Edits to a nanobody directed at a Kitasatospora anti-sigma factor antagonist

The target was anti-sigma B factor antagonist/stage II sporulation protein AA (anti-sigma F factor antagonist) from Kitasatospora sp. SolWspMP-SS2h.

Target sequence: MEVVHPPRELDWECGEDFAADLAAASLRGAVVVVDLSRTEFADSSALESLLVAHRRQQERGGRLVLAGPLRPVLRRLFHTAGTMEHFVFADDLAGALERVRAAG

Starting nanobody sequence: DVQLVESGGGLVNPGGSLRLSCAASGRTSSFLGQGWFRQAPGKEREFVVAIVLSSFIIDAVSLEGRFTISRDNAKNTVYLQINSLRPEDTAVYYCASGTSFNFGLARSEEGYEYWGQGTLVTVSS

Modelled complex:
Amino acid sequence: MEVVHPPRELDWECGEDFAADLAAASLRGAVVVVDLSRTEFADSSALESLLVAHRRQQERGGRLVLAGPLRPVLRRLFHTAGTMEHFVFADDLAGALERVRAAG
Amino acid sequence: DVQLVESGGGLVNPGGSLRLSCAASGRTSSFLGQGWFRQAPGKEREFVVAIVLSSFIIDAVSLEGRFTISRDNAKNTVYLQINSLRPEDTAVYYCASGTSFNFGLARSEEGYEYWGQGTLVTVSS
Repeated sequence: MEVVHPPRELDWECGEDFAADLAAASLRGAVVVVDLSRTEFADSSALESLLVAHRRQQERGGRLVLAGPLRPVLRRLFHTAGTMEHFVFADDLAGALERVRAAG
Repeated sequence: DVQLVESGGGLVNPGGSLRLSCAASGRTSSFLGQGWFRQAPGKEREFVVAIVLSSFIIDAVSLEGRFTISRDNAKNTVYLQINSLRPEDTAVYYCASGTSFNFGLARSEEGYEYWGQGTLVTVSS
């Protein structure tokens, strides 16, 4: 299991670094947890990086888990983009760890 | 005033390849999705492949990866590469684009606002 801690603002300026962090985590483990609890803003570049990472983990038989608590603006981003039912969410990092253990 | 113009259609032999182009003009910088659909005679228009957000690709599972989308931003042009052509690929191919992204609508016509006139691909039998 690998945990990624994105910055407070995930925008196009951070986009390449965030995508690289996700890719590196994928190389180190089949389960990647993204701790969004400190993130206060995200745009479409962040969403795309998460979609790419989700696909990558699925293709390897692994998993991407997004850990909250989610700020309202992030929840709205995921809702508006139609991805609330596509991604796997956990209430917080502890819940994400339980979800990973339960799945096996 | 967005306009999409497809080109590159024609008659091809089975097993061949073809590259379709979709040139876009107007206010194209706001596109969040650009895709290809096709309509065979007597059938409903169906999704083929799309590129959404900046570079995320969504394809139709049933097409076995024979359709590849790419984009040249300098020319405001999106391409569809069709490989290993079969007679059942005969259809009018449409380019589509939209200014919003919803993952659940990315494979449906409702996800796209602008449409070209179509280009005919005929695969001989």

All structures and changes in binding described here were predicted by computation, and none was measured.

Trial 1 made the edit F56Y in the binder's CDR2 (numbered sequentially along the chain), and predicted affinity increased. Phe56 had rested against target Glu48, Leu51, Val52 and Arg55, with a hydrogen bond from its backbone to Glu48. Tyr56 kept all of this and added a hydrogen bond to Arg55. Tyrosine probably suited this mixed surface because its ring could cover the nonpolar side chains while its hydroxyl engaged the arginine. The variant became the incumbent, the design on which further edits were made.

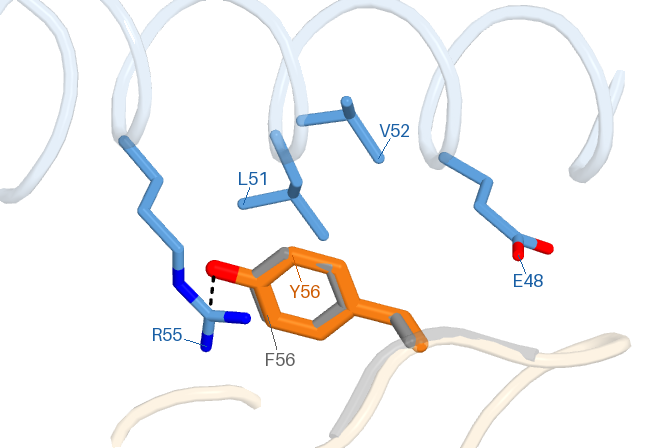
F56Y, with the old side chain in gray, the new one in orange, and target Glu48, Leu51, Val52 and Arg55 in blue. Dashes in these pictures mark polar contacts in a single prediction; a bond that most other predictions lack is treated as absent in the text.

Trial 2, Y56L, ranked far worse than the incumbent. The variant could not be placed reliably on the target, so its contacts were unknown. Leucine is hydrophobic but has neither the flat ring nor the hydroxyl with which Tyr56 had met the target helix, suggesting that hydrophobicity alone was insufficient.

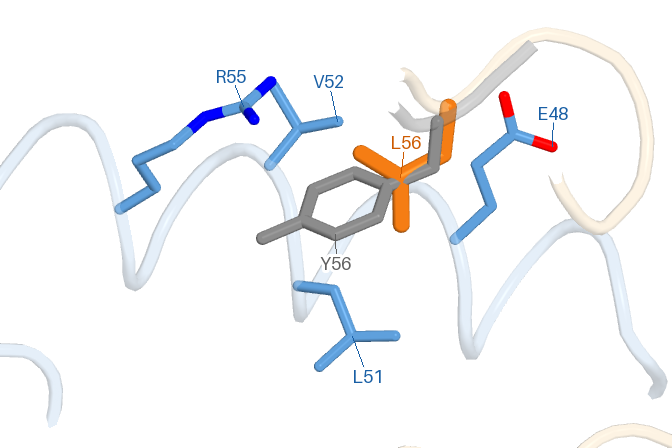
Y56L beside target Glu48, Leu51, Val52 and Arg55.

Trial 3 combined S54A with F101G, and the modelled interface deteriorated sharply, leaving no dependable binding arrangement. In the incumbent, Ser54 hydrogen-bonded to target Glu48 through both backbone and side chain, while Phe101 in CDR3 covered target Leu47, Leu51 and Ala81. Alanine removed the hydroxyl, and glycine removed the entire aromatic side chain. Uncovering the hydrophobic patch was a plausible cause, although the two effects were not separated.

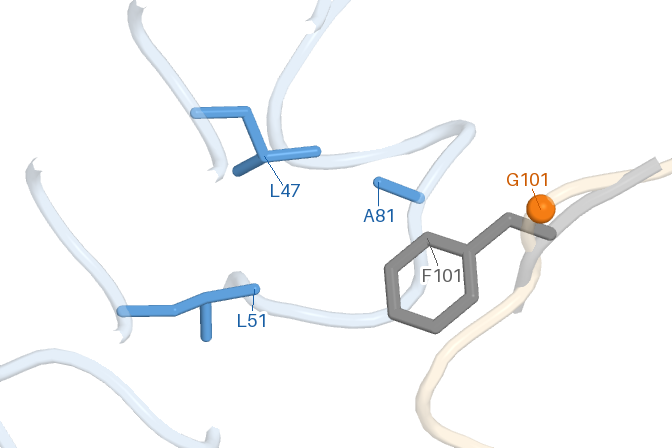
F101G laid onto the incumbent's pose, with target Leu47, Leu51 and Ala81.

In trial 4, I58Q greatly decreased predicted affinity. Binder Ile58 had only grazed target Arg55, yet the glutamine variant had no well-defined position on the target. So marginal a contact did not explain the loss; the isoleucine may instead have helped support the shape of CDR2.

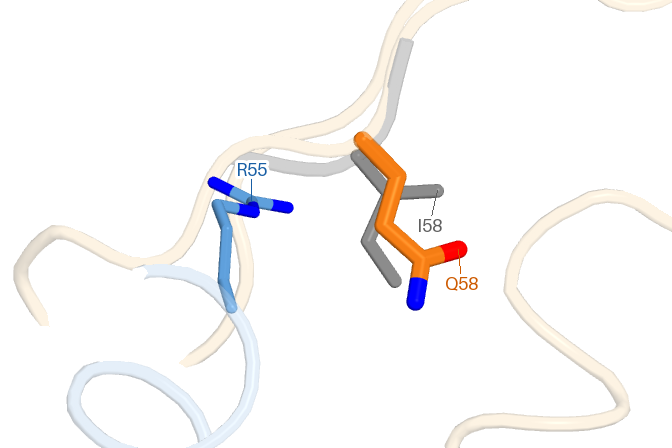
I58Q superimposed on the incumbent's pose, near target Arg55.

Trial 5 paired the reversion Y56F with E113D, and the modelled interaction got weaker. Phe56 retained the packing and the backbone bond to target Glu48 but lost the hydrogen bond to target Arg55. Binder position 113 made no consistent contact as either glutamate or aspartate. Since trial 1 had isolated the opposite change at position 56, the missing hydroxyl was the likelier cause.

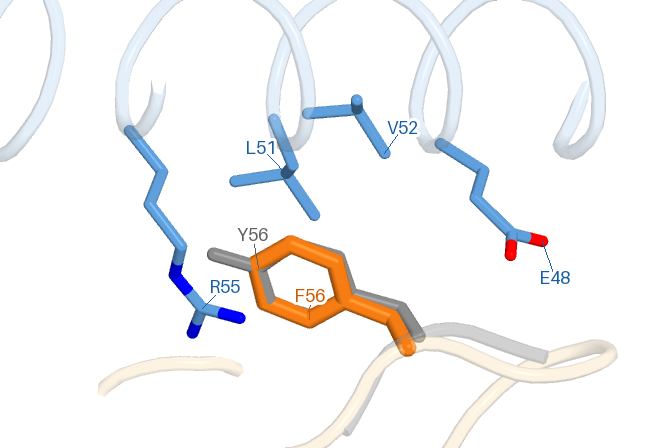
Y56F with target Glu48, Leu51, Val52 and Arg55.

The edit in trial 6, Y56I, was expected to hurt binding severely. The contacts of Tyr56 gave way to an uncertain complex. Isoleucine branches close to the backbone and probably could not reproduce the ring's reach across the target helix, in keeping with the leucine result.

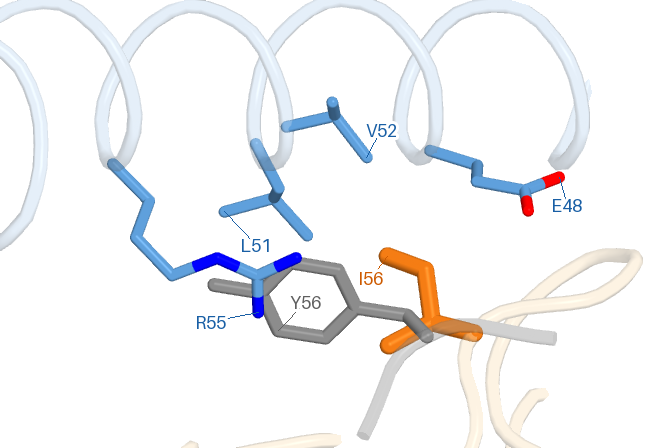
Y56I next to target Glu48, Leu51, Val52 and Arg55.

Trial 7 introduced S54N and F103Y, and the design ranked far worse, with no reliable placement. Binder Phe103 had lain against target Leu51, Thr83 and His86, its backbone hydrogen-bonded to that of target Ala81. An added hydroxyl may have been hard to accommodate there, or Asn54 may have disturbed the bonding around target Glu48. Either edit could have been responsible.

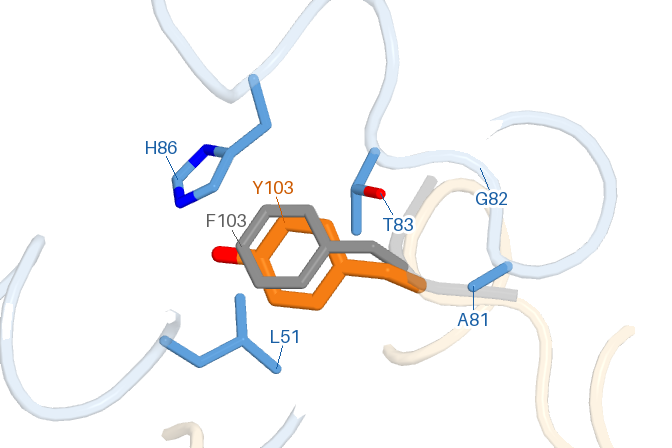
F103Y laid onto the incumbent's pose, among target Leu51, Ala81, Gly82, Thr83 and His86.

Predicted affinity fell steeply with F101I in trial 8. No trustworthy contacts emerged to replace those of Phe101 with target Leu47, Leu51 and Ala81. Because this single edit preserved hydrophobic character, it suggested that the patch needed the size or flat shape of the phenyl ring as well.

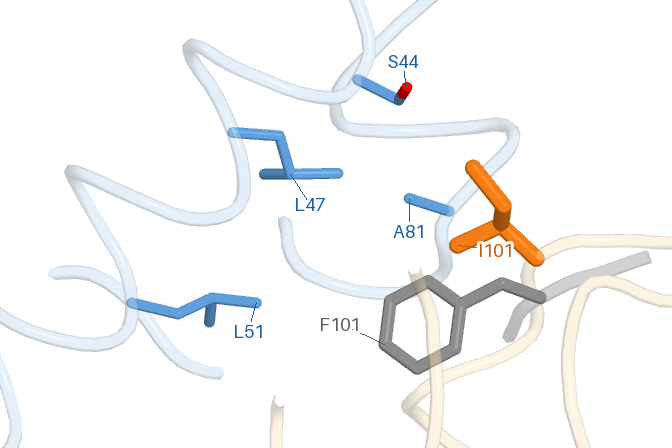
F101I with target Ser44, Leu47, Leu51 and Ala81.

Trial 9 tested F101Y, and the modelled interaction became much weaker. Where phenylalanine had packed against the patch, Tyr101 only brushed target Leu47, Leu51, Thr80 and Ala81. Burying a hydroxyl without a partner is costly, which may have kept the ring from settling. The same substitution had been favorable at binder position 56, where target Arg55 offered a hydrogen bond.

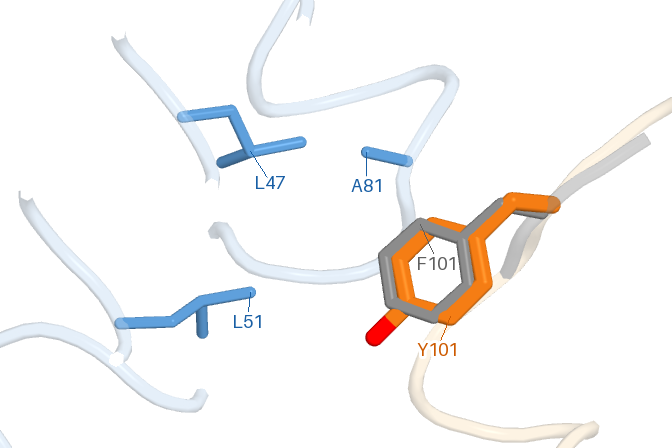
F101Y beside target Leu47, Leu51 and Ala81.

With Y56P in trial 10, the modelled interface deteriorated badly and the binder's position became uncertain. Proline removed the aromatic ring and also lacks the amide hydrogen needed for the backbone bond to target Glu48. Its restricted geometry may additionally have distorted CDR2.

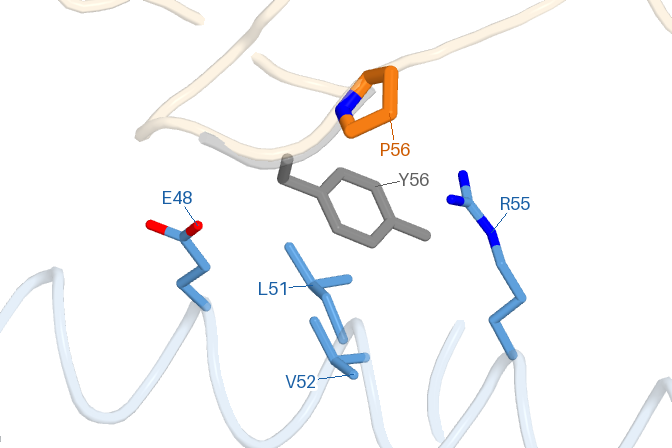
Y56P superimposed on the incumbent's pose, with target Glu48, Leu51, Val52 and Arg55.

Trial 11 joined S54G to F103Y and ranked far worse, yielding no credible complex. Glycine removed the serine hydroxyl that had bonded to target Glu48 and probably loosened the loop. The recurrence of F103Y cast suspicion on a hydroxyl near target Leu51, Thr83 and His86, but position 54 had changed both here and in trial 7, so the cause remained open.

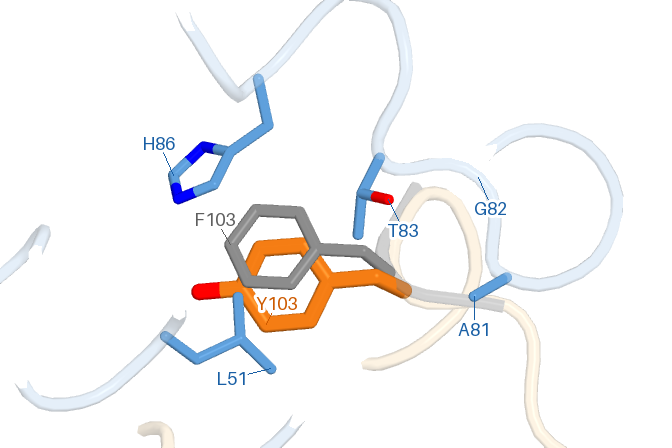
F103Y overlaid on the incumbent's pose, near target Leu51, Ala81, Gly82, Thr83 and His86.

In trial 12, F101L and F103N together caused a large decrease in predicted affinity. They removed both CDR3 rings that had met target Leu51, and the new contacts could not be established. A smaller side chain at 101 and a polar one at 103 probably covered the nonpolar surface poorly, though their shares of the loss were unknown.

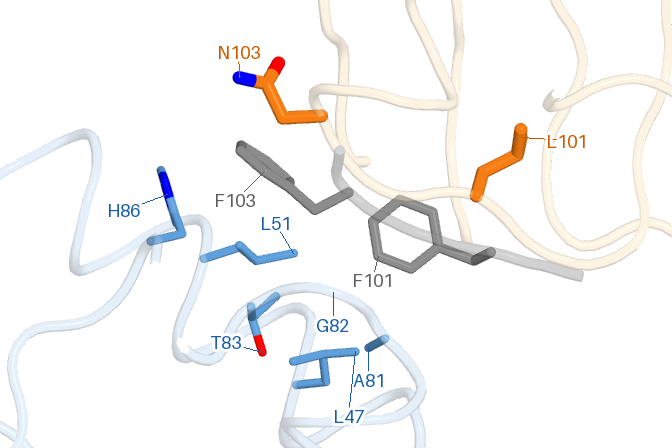
F101L and F103N laid onto the incumbent's pose, with target Leu47, Leu51, Ala81, Gly82, Thr83 and His86.

The edits of trial 13, I57W and F101V, were expected to hurt greatly, and no clear binding geometry emerged. Binder Ile57 had bonded to target Arg55 through its backbone, which tryptophan could in principle also do. Given the result for isoleucine at 101, the still smaller valine could have accounted for the loss, but the bulk of Trp57 may have contributed.

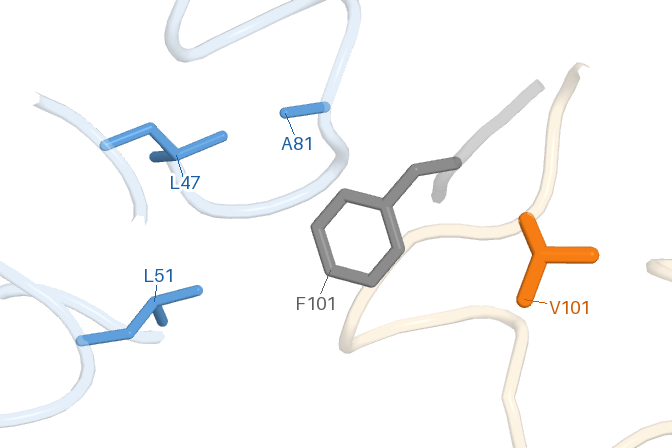
F101V superimposed on the incumbent's pose, beside target Leu47, Leu51 and Ala81.

Trial 14, S55N, left predicted affinity essentially unchanged. Binder Ser55 had bonded to target Glu48 through backbone and side chain. Asn55 kept only the backbone bond, and neighboring Ser54 also lost its side-chain bond to Glu48. This tolerance suggested that the loop held the glutamate mainly through its backbone. The edit was not carried forward.

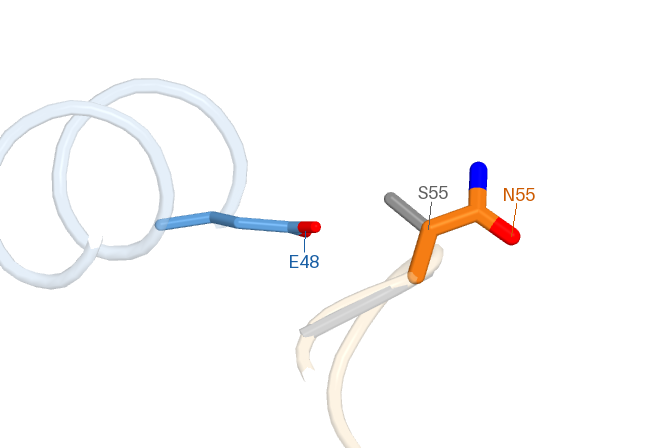
S55N next to target Glu48.

Trial 15 made the binder edits V52L and I58L, and the modelled interaction weakened. Leu52 came into marginal contact with target Glu48, where valine had made no consistent contact, and Leu58 skimmed target Arg55 much as isoleucine had. Elsewhere, binder Phe101 lost its packing against target Leu51. One or both edits may therefore have acted indirectly, by shifting how the loops sat on the target.

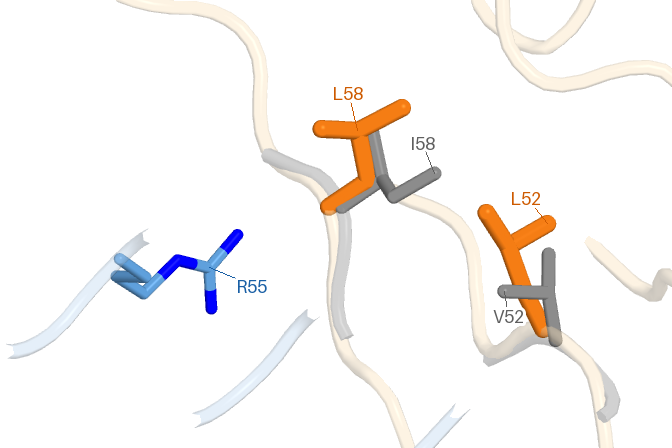
The binder edits V52L and I58L, with target Arg55.

S55Q and G104Q, combined in trial 16, ranked far worse, and the variant could not be positioned with confidence. Binder Ser55 had bonded to target Glu48, while Gly104 had lightly touched target Gly82. Since asparagine had been tolerated at 55, loss of the serine hydroxyl was an unlikely explanation. The longer glutamine may have crowded that site, or CDR3 may have needed glycine's small size and flexibility.

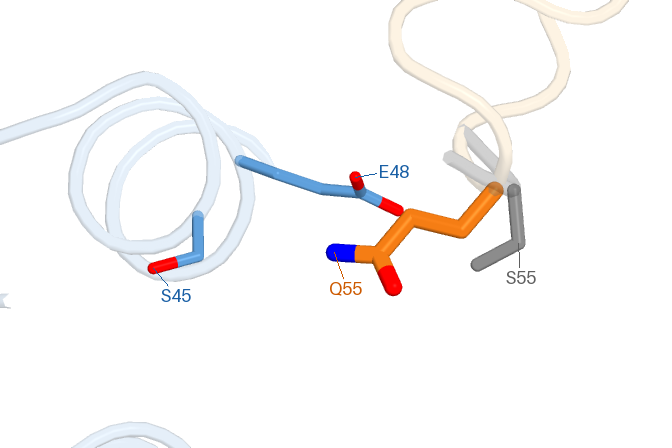
S55Q laid onto the incumbent's pose, near target Ser45 and Glu48.

Trial 17 combined S54R with F103L, and predicted affinity increased. Arg54 kept the backbone bond to target Glu48 but lost the side-chain bond. Its positive charge may have complemented the glutamate, although no salt bridge was seen. Leu103 gave up contact with target Leu51 while retaining the backbone bond to Ala81 and the packing against Thr83 and His86. Binder Asn102 newly hydrogen-bonded to the backbone of target Thr80 and packed against Ala81, possibly because its smaller neighbor let CDR3 settle differently. Neither edit could be credited alone, and both passed into the new incumbent.

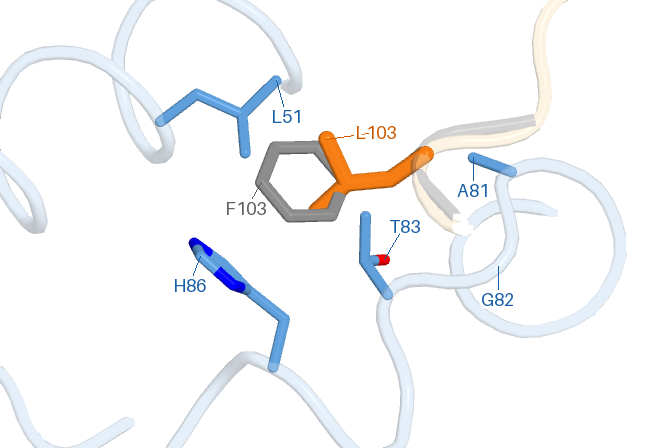
F103L among target Leu51, Ala81, Gly82, Thr83 and His86.

The best design overall thus carried S54R, F56Y and F103L. It ranked far better than the starting nanobody, and its interface was predicted with confidence.

Final sequence: DVQLVESGGGLVNPGGSLRLSCAASGRTSSFLGQGWFRQAPGKEREFVVAIVLRSYIIDAVSLEGRFTISRDNAKNTVYLQINSLRPEDTAVYYCASGTSFNLGLARSEEGYEYWGQGTLVTVSS

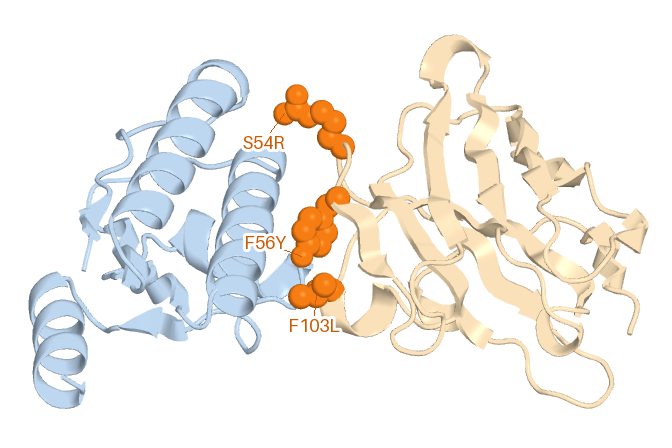
The whole final complex, with the target in pale blue, the binder in pale orange, and the side chains changed by S54R, F56Y and F103L as orange spheres.

Against this target, the predictions favored a CDR2 that bonded to target Glu48 through the backbone of positions 54 to 56 and to target Arg55 through that of Ile57, with Leu53 resting on target Leu47 and Glu48. Binder position 56 called for an aromatic ring, preferably tyrosine with its bond to Arg55. The serine hydroxyls at 54 and 55 appeared dispensable. In CDR3, the predictions favored phenylalanine at 101 over target Leu47, Leu51 and Ala81, Asn102 against target Thr80 and Ala81, and a nonpolar residue at 103 against target Thr83 and His86, with leucine ranking best in the company of Arg54.

The changes to avoid, by the same predictions, were aliphatic residues or proline at binder position 56, a smaller or hydroxyl-bearing side chain at 101, and glutamine at 58. Tyrosine or asparagine at 103, glutamine at 55 or 104, and leucine at 52 or 58 also warranted caution, although they were seen only in paired edits.